# Edits to a minibinder against a DUF2384 domain-containing protein

The binder covered a largely helical surface of its target, a DUF2384 domain-containing protein from Gemmatimonadota, where small and aliphatic side chains lay among charged ones. All structures and effects described here are unverified predictions from a structural model, not measurements.

Target sequence: MARTRSSAATSLRAAERLDSIASVLGSDAAVAEVLGVSRAQPGRWREGQAPDPENRDRIIGLDAVIALLSGFLAESSIPKWLNGVNAYLDNRRPISVLREGRVSDVIAAIEAQKSGGYA

Starting binder, 80 residues: SFDFPTFLLIVRVALLLLVKAKRKEKGGKLSEKGKDEVREDAKEYYEENKDEYFAGYDQEELKREMAKILEKLFEESDKQ

Predicted starting complex, target first:
Amino acid sequence: MARTRSSAATSLRAAERLDSIASVLGSDAAVAEVLGVSRAQPGRWREGQAPDPENRDRIIGLDAVIALLSGFLAESSIPKWLNGVNAYLDNRRPISVLREGRVSDVIAAIEAQKSGGYA
Amino acid sequence: SFDFPTFLLIVRVALLLLVKAKRKEKGGKLSEKGKDEVREDAKEYYEENKDEYFAGYDQEELKREMAKILEKLFEESDKQ
């Protein structure tokens, strides 16, 4: 009848992605900071408020960024990478670039670091 | 909304996670049966999102690209 799910990662539902993201970033407060939303917002989403389309896209983009980084960095290094000055992003912090909605630039920076290695 | 190339990067990550989760569940490399299970999971992923996140994209092109990505991920997975 019902299929047993092996991973919540198969869904683009924002609330399901929040648990994974918060686990990596350390708290809902850290998630709110990266997304540029109020500290109360992740809780509202977990309680069933649907994110607006812009925040839904940002959650999905952030989850994809974290997944790519986890294939490259130790999990504990991911928050540091997001907050550190990055030469592949013109010495901007990836968190700042993400807040501007430039997910593709952050993905490109990750791929460049994985491929070439020079900062 | 994301442009299509960026969106496909995000979709690829989701499909990669499906492959990895199935490998963990099966304890190793995927048999053809295991790959069929992932193809079904990918179909469910598409169906769950086609009327919302995926609605702004060409559906036939998206399905084609997802299938291509998934088969390439299987090939890469087989080498590990």
């Amino acid at each position: 009848m019902a299929r047993t799910r092996s991973s919540a990662a198969t869904s683009l539902r924002a609330a399901e992605r929040l648990d994974s993201i918060a686990s990596v970033l350390g708290s809902d407060a850290a998630v709110a900071e990266v997304l540029g939303v109020s500290r109360a917002q992740p809780g509202r989403w977990r309680e069933g408020q649907a994110p607006d389309p812009e925040n839904r896209d940002r959650i999905i983009g952030l989850d994809a960024v974290i997944a790519l980084l986890s294939g490259f960095l130790a999990e504990s290094s991911i928050p540091k990478w997001l907050n550190g000055v990055n030469a592949y992003l013109d010495n901007r912090r990836p968190i700042s670039v993400l807040r501007e909605g430039r997910v593709s630039d952050v993905i490109a920076a990750i791929e460049a670091q994985k491929s070439g290695g020079y900062a | 909304s994301f442009d299509f190339p960026t969106f496909l990067l995000i979709v690829r990550v989701a499909l990669l996670l499906l492959v990895k989760a199935k490998r963990k569940e099966k304890g190793g490399k995927l048999s053809e049966k295991g790959k069929d299970e992932v193809r079904e999971d990918a179909k469910e992923y598409y169906e769950e999102n086609k009327d919302e996140y995926f609605a702004g994209y060409d559906q036939e092109e998206l399905k084609r690209e997802m299938a291509k990505i998934l088969e390439k991920l299987f090939e890469e997975s087989d080498k590990q």

At the outset, the binder's first helix lay along target Ile60, Gly61, Ala64, Leu68, Ser104 and Ile107. Binder Asp41 and Glu44, in the second helix, paired with target Arg3, while loop residues reached target Arg56, Asp57, Ile60 and Val103. Each mutant was built on and compared with the baseline, the best design up to that point.

## A14D

Binder Ala14, in the first helix, had no lasting contact with the target. Changing it to aspartate greatly increased predicted affinity, and the mutant became the baseline.

Asp14 formed a salt bridge with target Arg17, despite lying near the like-charged target Asp63. The binder repositioned, adding contacts from its Ser1, Leu9 and Leu17 to target Asp57, Ser104 and Ala67, respectively. The new charge pair probably favored this more extensive fit.

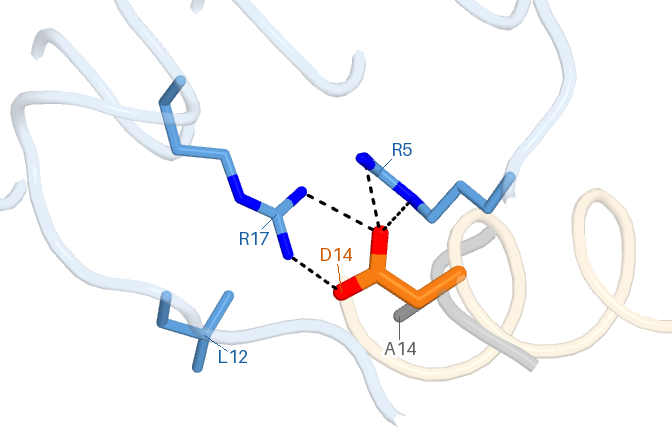
A14D is shown with target Arg5, Leu12 and Arg17, with the old side chain gray, the new one orange and target residues blue. These views use one predicted model apiece and draw its polar contacts as dashes; the text goes by what most predictions agree on, which may be fewer bonds.

## D14E

Binder Asp14, paired with target Arg17, was lengthened to glutamate. The mutant scored about level with the baseline and was not kept.

Glu14 retained that salt bridge and also reached target Arg5, while remaining near target Asp63. The negative charge seemed to matter more than the length of its side chain.

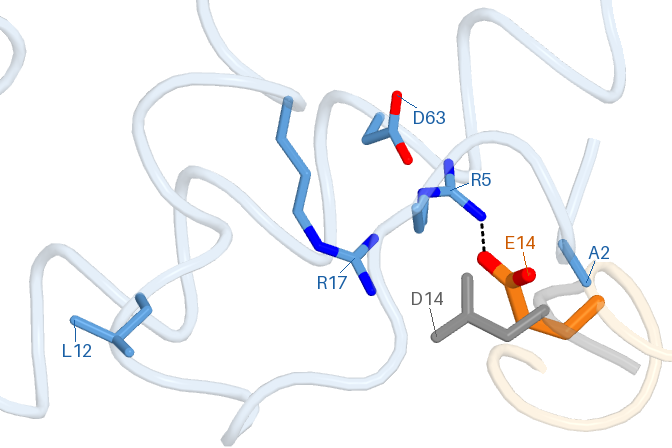
D14E is shown with target Arg5, Leu12, Arg17 and Asp63.

## L9T, Y46H and N49Q

Binder Leu9 touched target Ser104 and Ile107. In the second helix, binder Tyr46 made no regular contact, while Asn49 hydrogen-bonded to the backbone of target Thr10 and rested against target Leu12. With all three replaced, the modelled interaction became much weaker, and the baseline stood.

Thr9 kept only target Ser104, His46 stayed unengaged, and Gln49 merely grazed target Arg13 and Arg17. As the binder moved, its Ile10 traded target Ala64 for Val103. The lost backbone hydrogen bond was a plausible cost, but the edits could not be separated here.

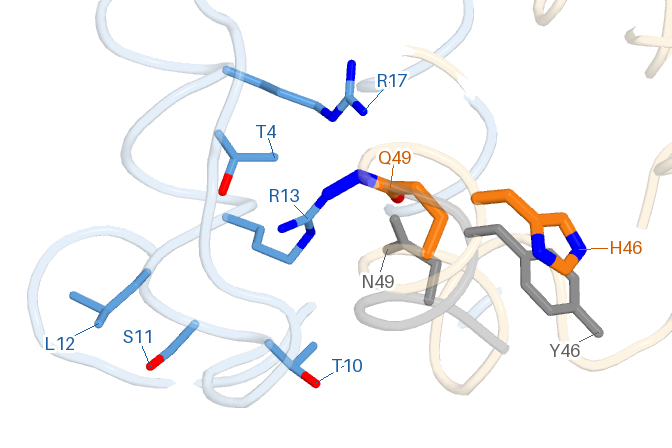
N49Q and Y46H are shown with target Thr10, Leu12, Arg13 and Arg17.

## L17I, E48D and N49K

Binder Leu17 lay against target Ala67, Glu48 brushed target Ala9 and Arg13, and Asn49 held the backbone of target Thr10. Together, these edits were expected to hurt considerably and were discarded.

Ile17 preserved the contact with target Ala67, and Asp48 made a backbone hydrogen bond with target Arg13. Lys49, however, placed a positive charge near target Arg13 and Arg17, and the shifted binder lost its Asp14 salt bridge. Repulsion may have contributed, although no edit was isolated.

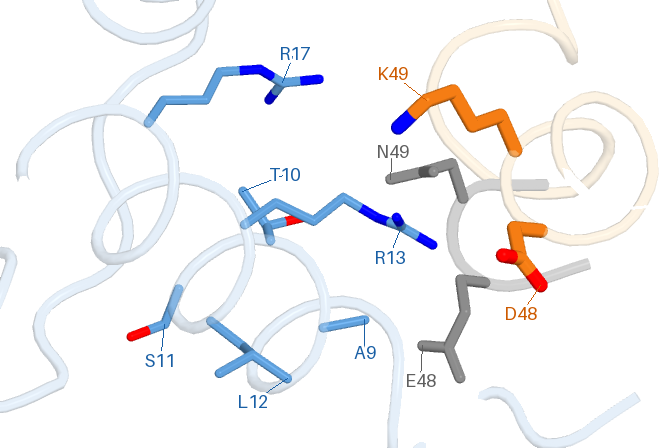
N49K and E48D are shown with target Ala9, Thr10, Leu12, Arg13 and Arg17.

## N49F

This mutant changed only binder Asn49, the partner of target Thr10 and Leu12. Predicted affinity decreased sharply, so asparagine stayed.

Phe49 leaned on target Ser11 and Leu12, but its ring could not replace the amide's hydrogen bond to the backbone. Nonpolar bulk was apparently a poor exchange for that polar link.

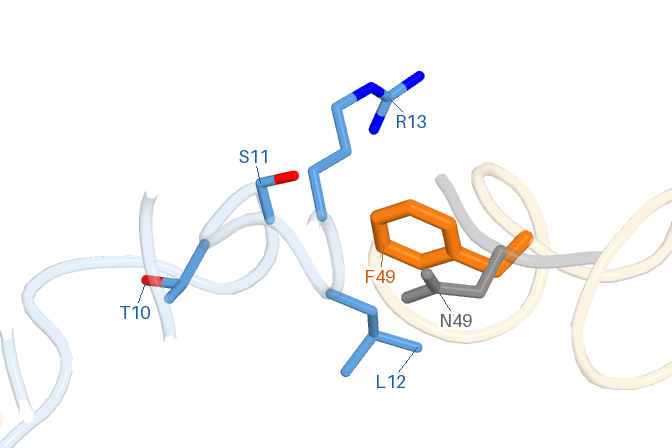
N49F is shown with target Thr10, Ser11, Leu12 and Arg13.

## L17E, N49V and F54W

Binder Leu17 touched target Ala67, while Asn49 and the loop residue Phe54 both met target Leu12, with Asn49 also bonding to target Thr10. The triple mutant scored below the baseline and was dropped.

Glu17 only skimmed target Ala67, and neither Val49 nor Trp54 stayed in contact. The binder resettled with its Phe2 against target Ile60, which apparently did not offset the combined losses.

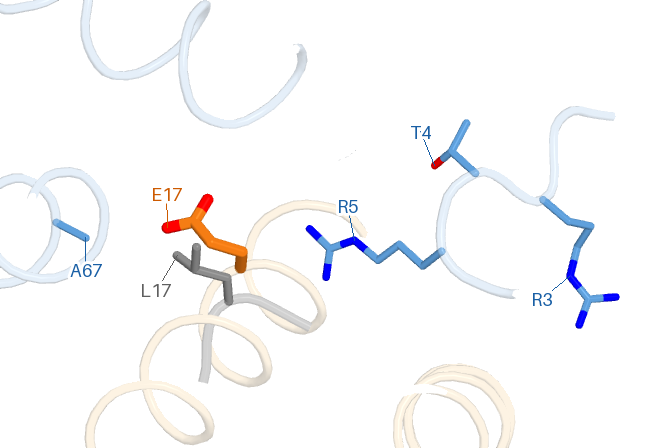
L17E is shown with target Arg3, Thr4, Arg5 and Ala67.

## N49R

Arginine replaced binder Asn49, which had engaged target Thr10 and Leu12. The modelled interaction got weaker, leaving the baseline in place.

Arg49 lay against target Arg13 and close to target Arg17, and the binder moved. Like charges may have added a penalty, but the feature shared with the uncharged replacements was the missing hydrogen bond to the target backbone.

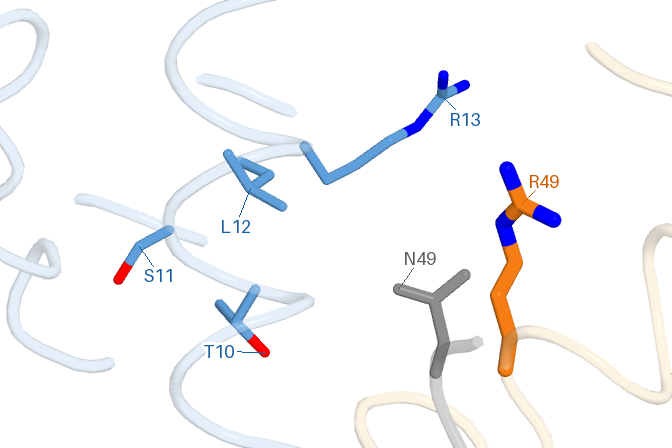
N49R is shown with target Thr10, Ser11, Leu12 and Arg13.

## K22E

Binder Lys22, in the first helix, had no persistent target partner. Reversing its charge left predicted affinity essentially unchanged, and the edit was not adopted.

Glu22 found no partner either, suggesting that this position lay outside the working interface.

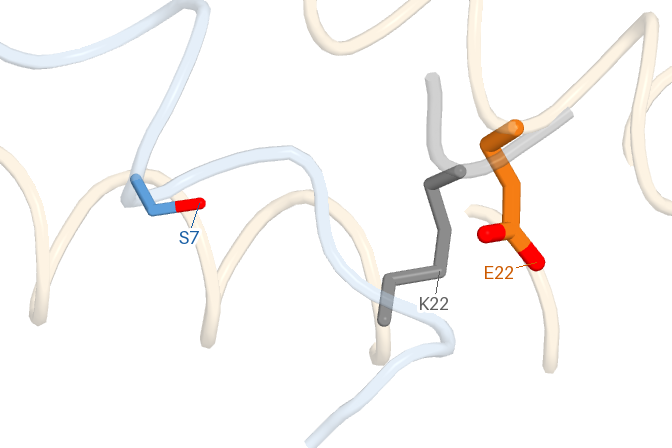
K22E is shown with target Ser7.

## F2H

Binder Phe2, in the N-terminal loop, sat against target Asp57 and Val103. Histidine there was expected to hurt substantially and was rejected.

His2 kept both neighbors, although binder Leu17 lost touch with target Ala67. A smaller, more polar ring probably covered the hydrophobic valine less well, even with the same partners nearby.

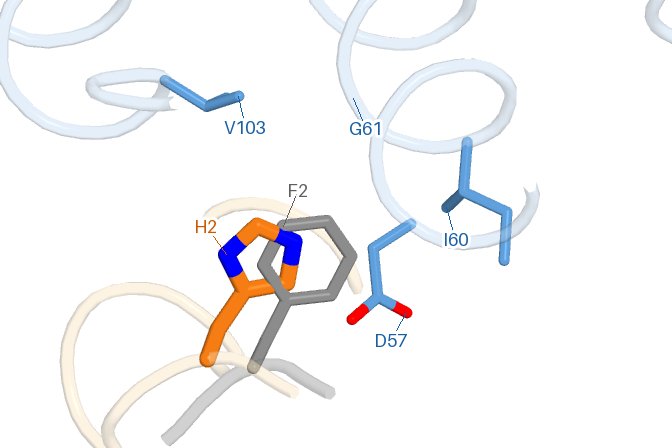
F2H is shown with target Asp57, Ile60, Gly61 and Val103.

## Y53P

The binder loop residue Tyr53 spanned target Leu12, Arg56 and Ile60. With proline in its place, the modelled interaction was about as strong as before, and tyrosine was retained.

Pro53 touched only target Ile60, and binder Asp14 lost its salt bridge. Meanwhile, binder Phe2 reached target Ile60 and binder Glu52 paired with target Arg56. These gains may have balanced the losses.

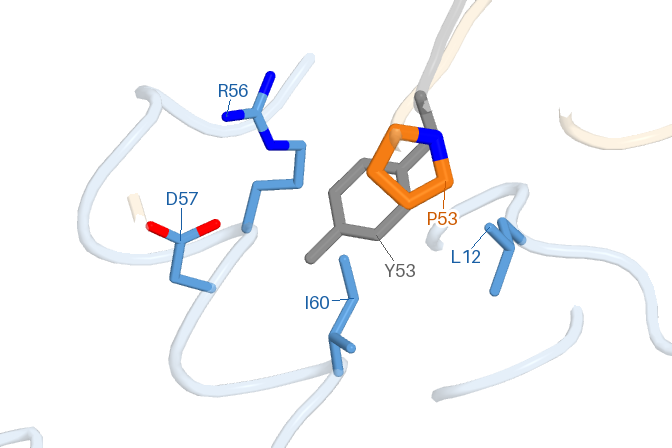
Y53P is shown with target Leu12, Arg56, Asp57 and Ile60.

## L9T

Binder Leu9, which touched target Ser104 and Ile107, was now changed to threonine on its own. Predicted affinity increased, and this mutant became the baseline.

Thr9 kept only target Ile107, while binder Val13 and Leu17 let go of target Ala64 and Ala67, respectively. The contacts did not explain the gain. The result did suggest that the earlier loss with L9T, Y46H and N49Q arose from the other edits or from the combination.

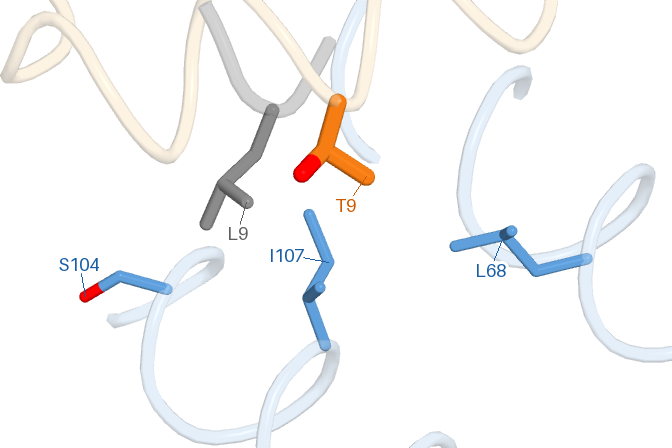
L9T is shown with target Leu68, Ser104 and Ile107.

## K24A

Binder Lys24, in the first helix, did not regularly touch the target. The alanine mutant scored below the baseline and was set aside.

Ala24 made no lasting contact either, so the interface offered no direct explanation. An effect on the binder's own structure or overall charge was possible.

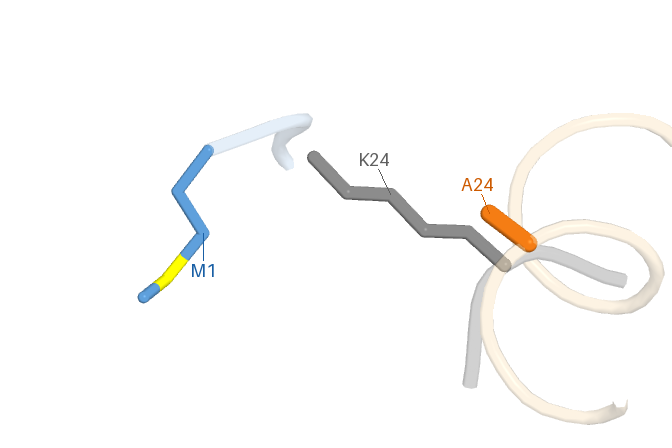
K24A is shown with target Met1.

## Q80E

The binder's last residue, Gln80, was unengaged with the target. Glutamate there was expected neither to help nor to hurt, and the baseline was kept.

Glu80 also lay away from the target, presumably too far for its charge to matter.

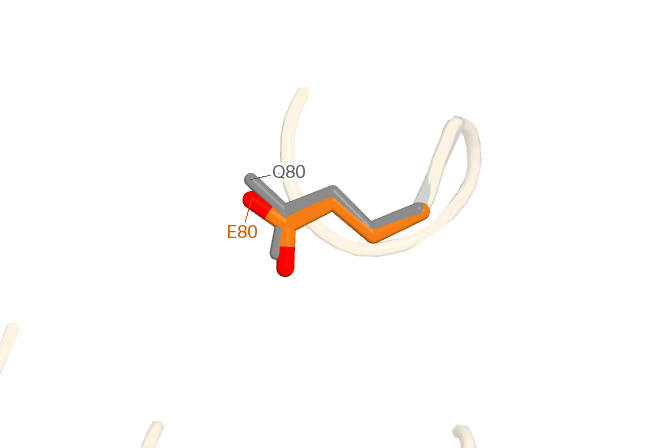
Q80E is shown, with no target residue close enough to be drawn.

## S31D

Binder Ser31 occupied a loop with no stable target contact. Predicted affinity hardly moved with aspartate, and the mutant was not taken forward.

Asp31 remained clear of the target. Elsewhere, binder Phe54 gained contact with target Leu12, without evident benefit.

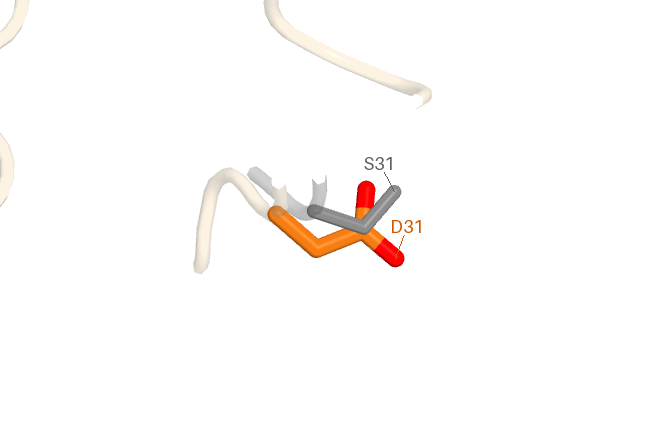
S31D is shown, with no target residue near enough to appear.

## V13Q, L18F and N49H

In this baseline, binder Val13 touched target Leu68, Leu18 touched target Ala9, and Asn49 hydrogen-bonded to the backbone of target Leu12. Replacing all three weakened the modelled interaction, and none of the edits was kept.

The binder shifted, with Gln13 against target Ala67 and Leu68 and Phe18 against target Ala8. His49 touched target Leu12 and bonded to the backbone of target Ala9, which binder Glu48 also reached. A backbone bond from position 49 thus did not guarantee a good result. Placing a polar glutamine against nonpolar residues may have been costly, though this was not tested alone.

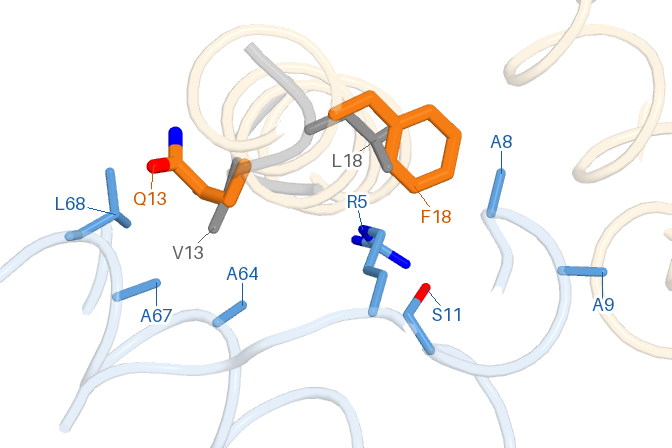
L18F and V13Q are shown with target Ala8, Ala9, Ala67 and Leu68.

## F2L, E44V and Y53W

Binder Phe2 covered target Asp57 and Val103, Glu44 had no consistent partner, and Tyr53 met target Leu12, Arg56 and Ile60. This mutant scored far below the baseline and was abandoned.

Leu2 touched target Asp57 and made a backbone hydrogen bond with it, but lost target Val103. Trp53 lost target Arg56, and Val44 remained unengaged. The first helix slid, with binder Thr9 and Ile10 leaving target Ile107 and Ala64 for Ser104 and Val103, and binder Ser1 gave up its hydrogen bond. Given the F2H result, removing phenylalanine was a likely, but unproven, contributor.

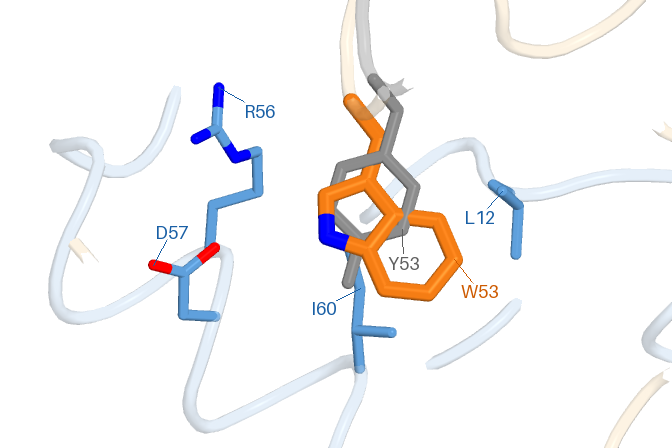
Y53W is shown with target Leu12, Arg56, Asp57 and Ile60.

## L17K, S31D and K63R

Binder Leu17 by now rested against target Arg3, Thr4 and Arg5, while neither Ser31 nor Lys63, in the binder's third helix, engaged the target. Predicted affinity increased greatly with these edits, and the mutant became the baseline.

Lys17 formed a salt bridge with target Asp63 and lay along target Leu12, although it also approached the like-charged target Arg17. In the adjusted placement, binder Asp14 and Leu18 joined it on target Leu12, binder Glu44 hydrogen-bonded to target Ser7, and binder Ile10 left target Ile60.

Asp31 and Arg63 of the binder stayed out of contact, and S31D alone had been neutral. L17K was therefore the most plausible source of the gain, perhaps by offsetting the acid near binder Asp14, but it was never separated from the other edits.

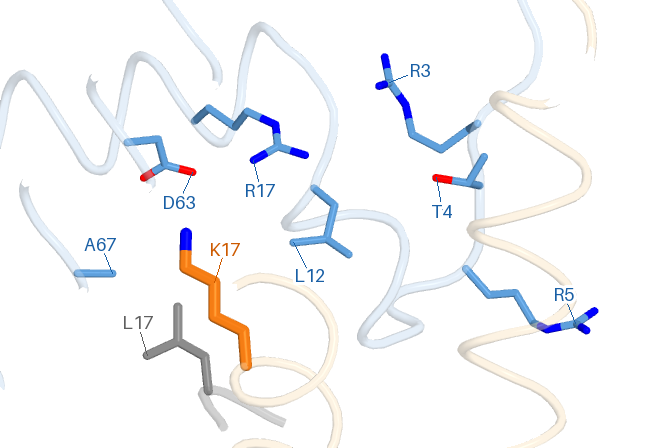
L17K is shown with target Arg3, Thr4, Arg5, Leu12, Arg17 and Asp63.

## The final design

The best design carried L9T, A14D, L17K, S31D and K63R. It scored far above the starting binder, and its interface was predicted with confidence.

Final sequence: SFDFPTFLTIVRVDLLKLVKAKRKEKGGKLDEKGKDEVREDAKEYYEENKDEYFAGYDQEELRREMAKILEKLFEESDKQ

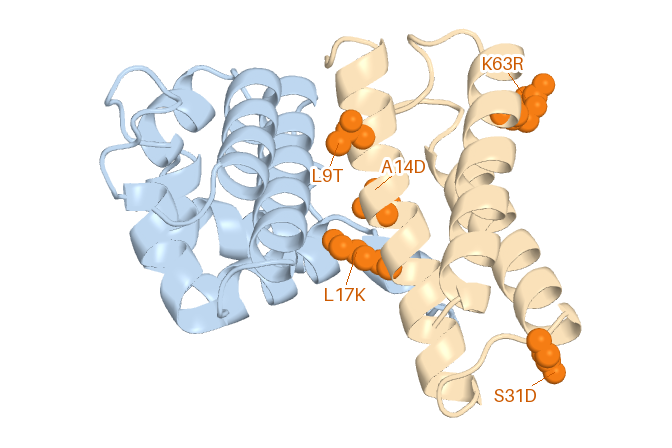
The final complex is shown with the target pale blue, the binder pale orange and the side chains that differ from the start as orange spheres.

## What the predictions favored for this target

The predictions favored complementary charges on the binder's first helix: aspartate or glutamate at position 14 for target Arg17 and, less certainly, lysine at 17 for target Asp63. These residues also gathered around target Leu12, together with binder Leu18 and Tyr45.

Nearer the binder's N-terminus, the favored contacts were mostly nonpolar, with Phe2 on target Val103 and Asp57, Ile10 on target Ala64, and Val13 on target Ala64 and Leu68. Threonine was preferred to leucine at position 9, beside target Ile107. Binder Glu48 and Glu52 paired with target Arg13 and Arg56 in the final model, while position 53 tolerated proline as well as tyrosine.

The predictions argued against replacing binder Phe2, trimming Lys24 to alanine, or putting bulky or positive side chains at position 49, near the target's arginines. Every mutant lacking binder Asn49 scored below its baseline, so this small amide remained the favored choice, although it was not among the final model's contacts.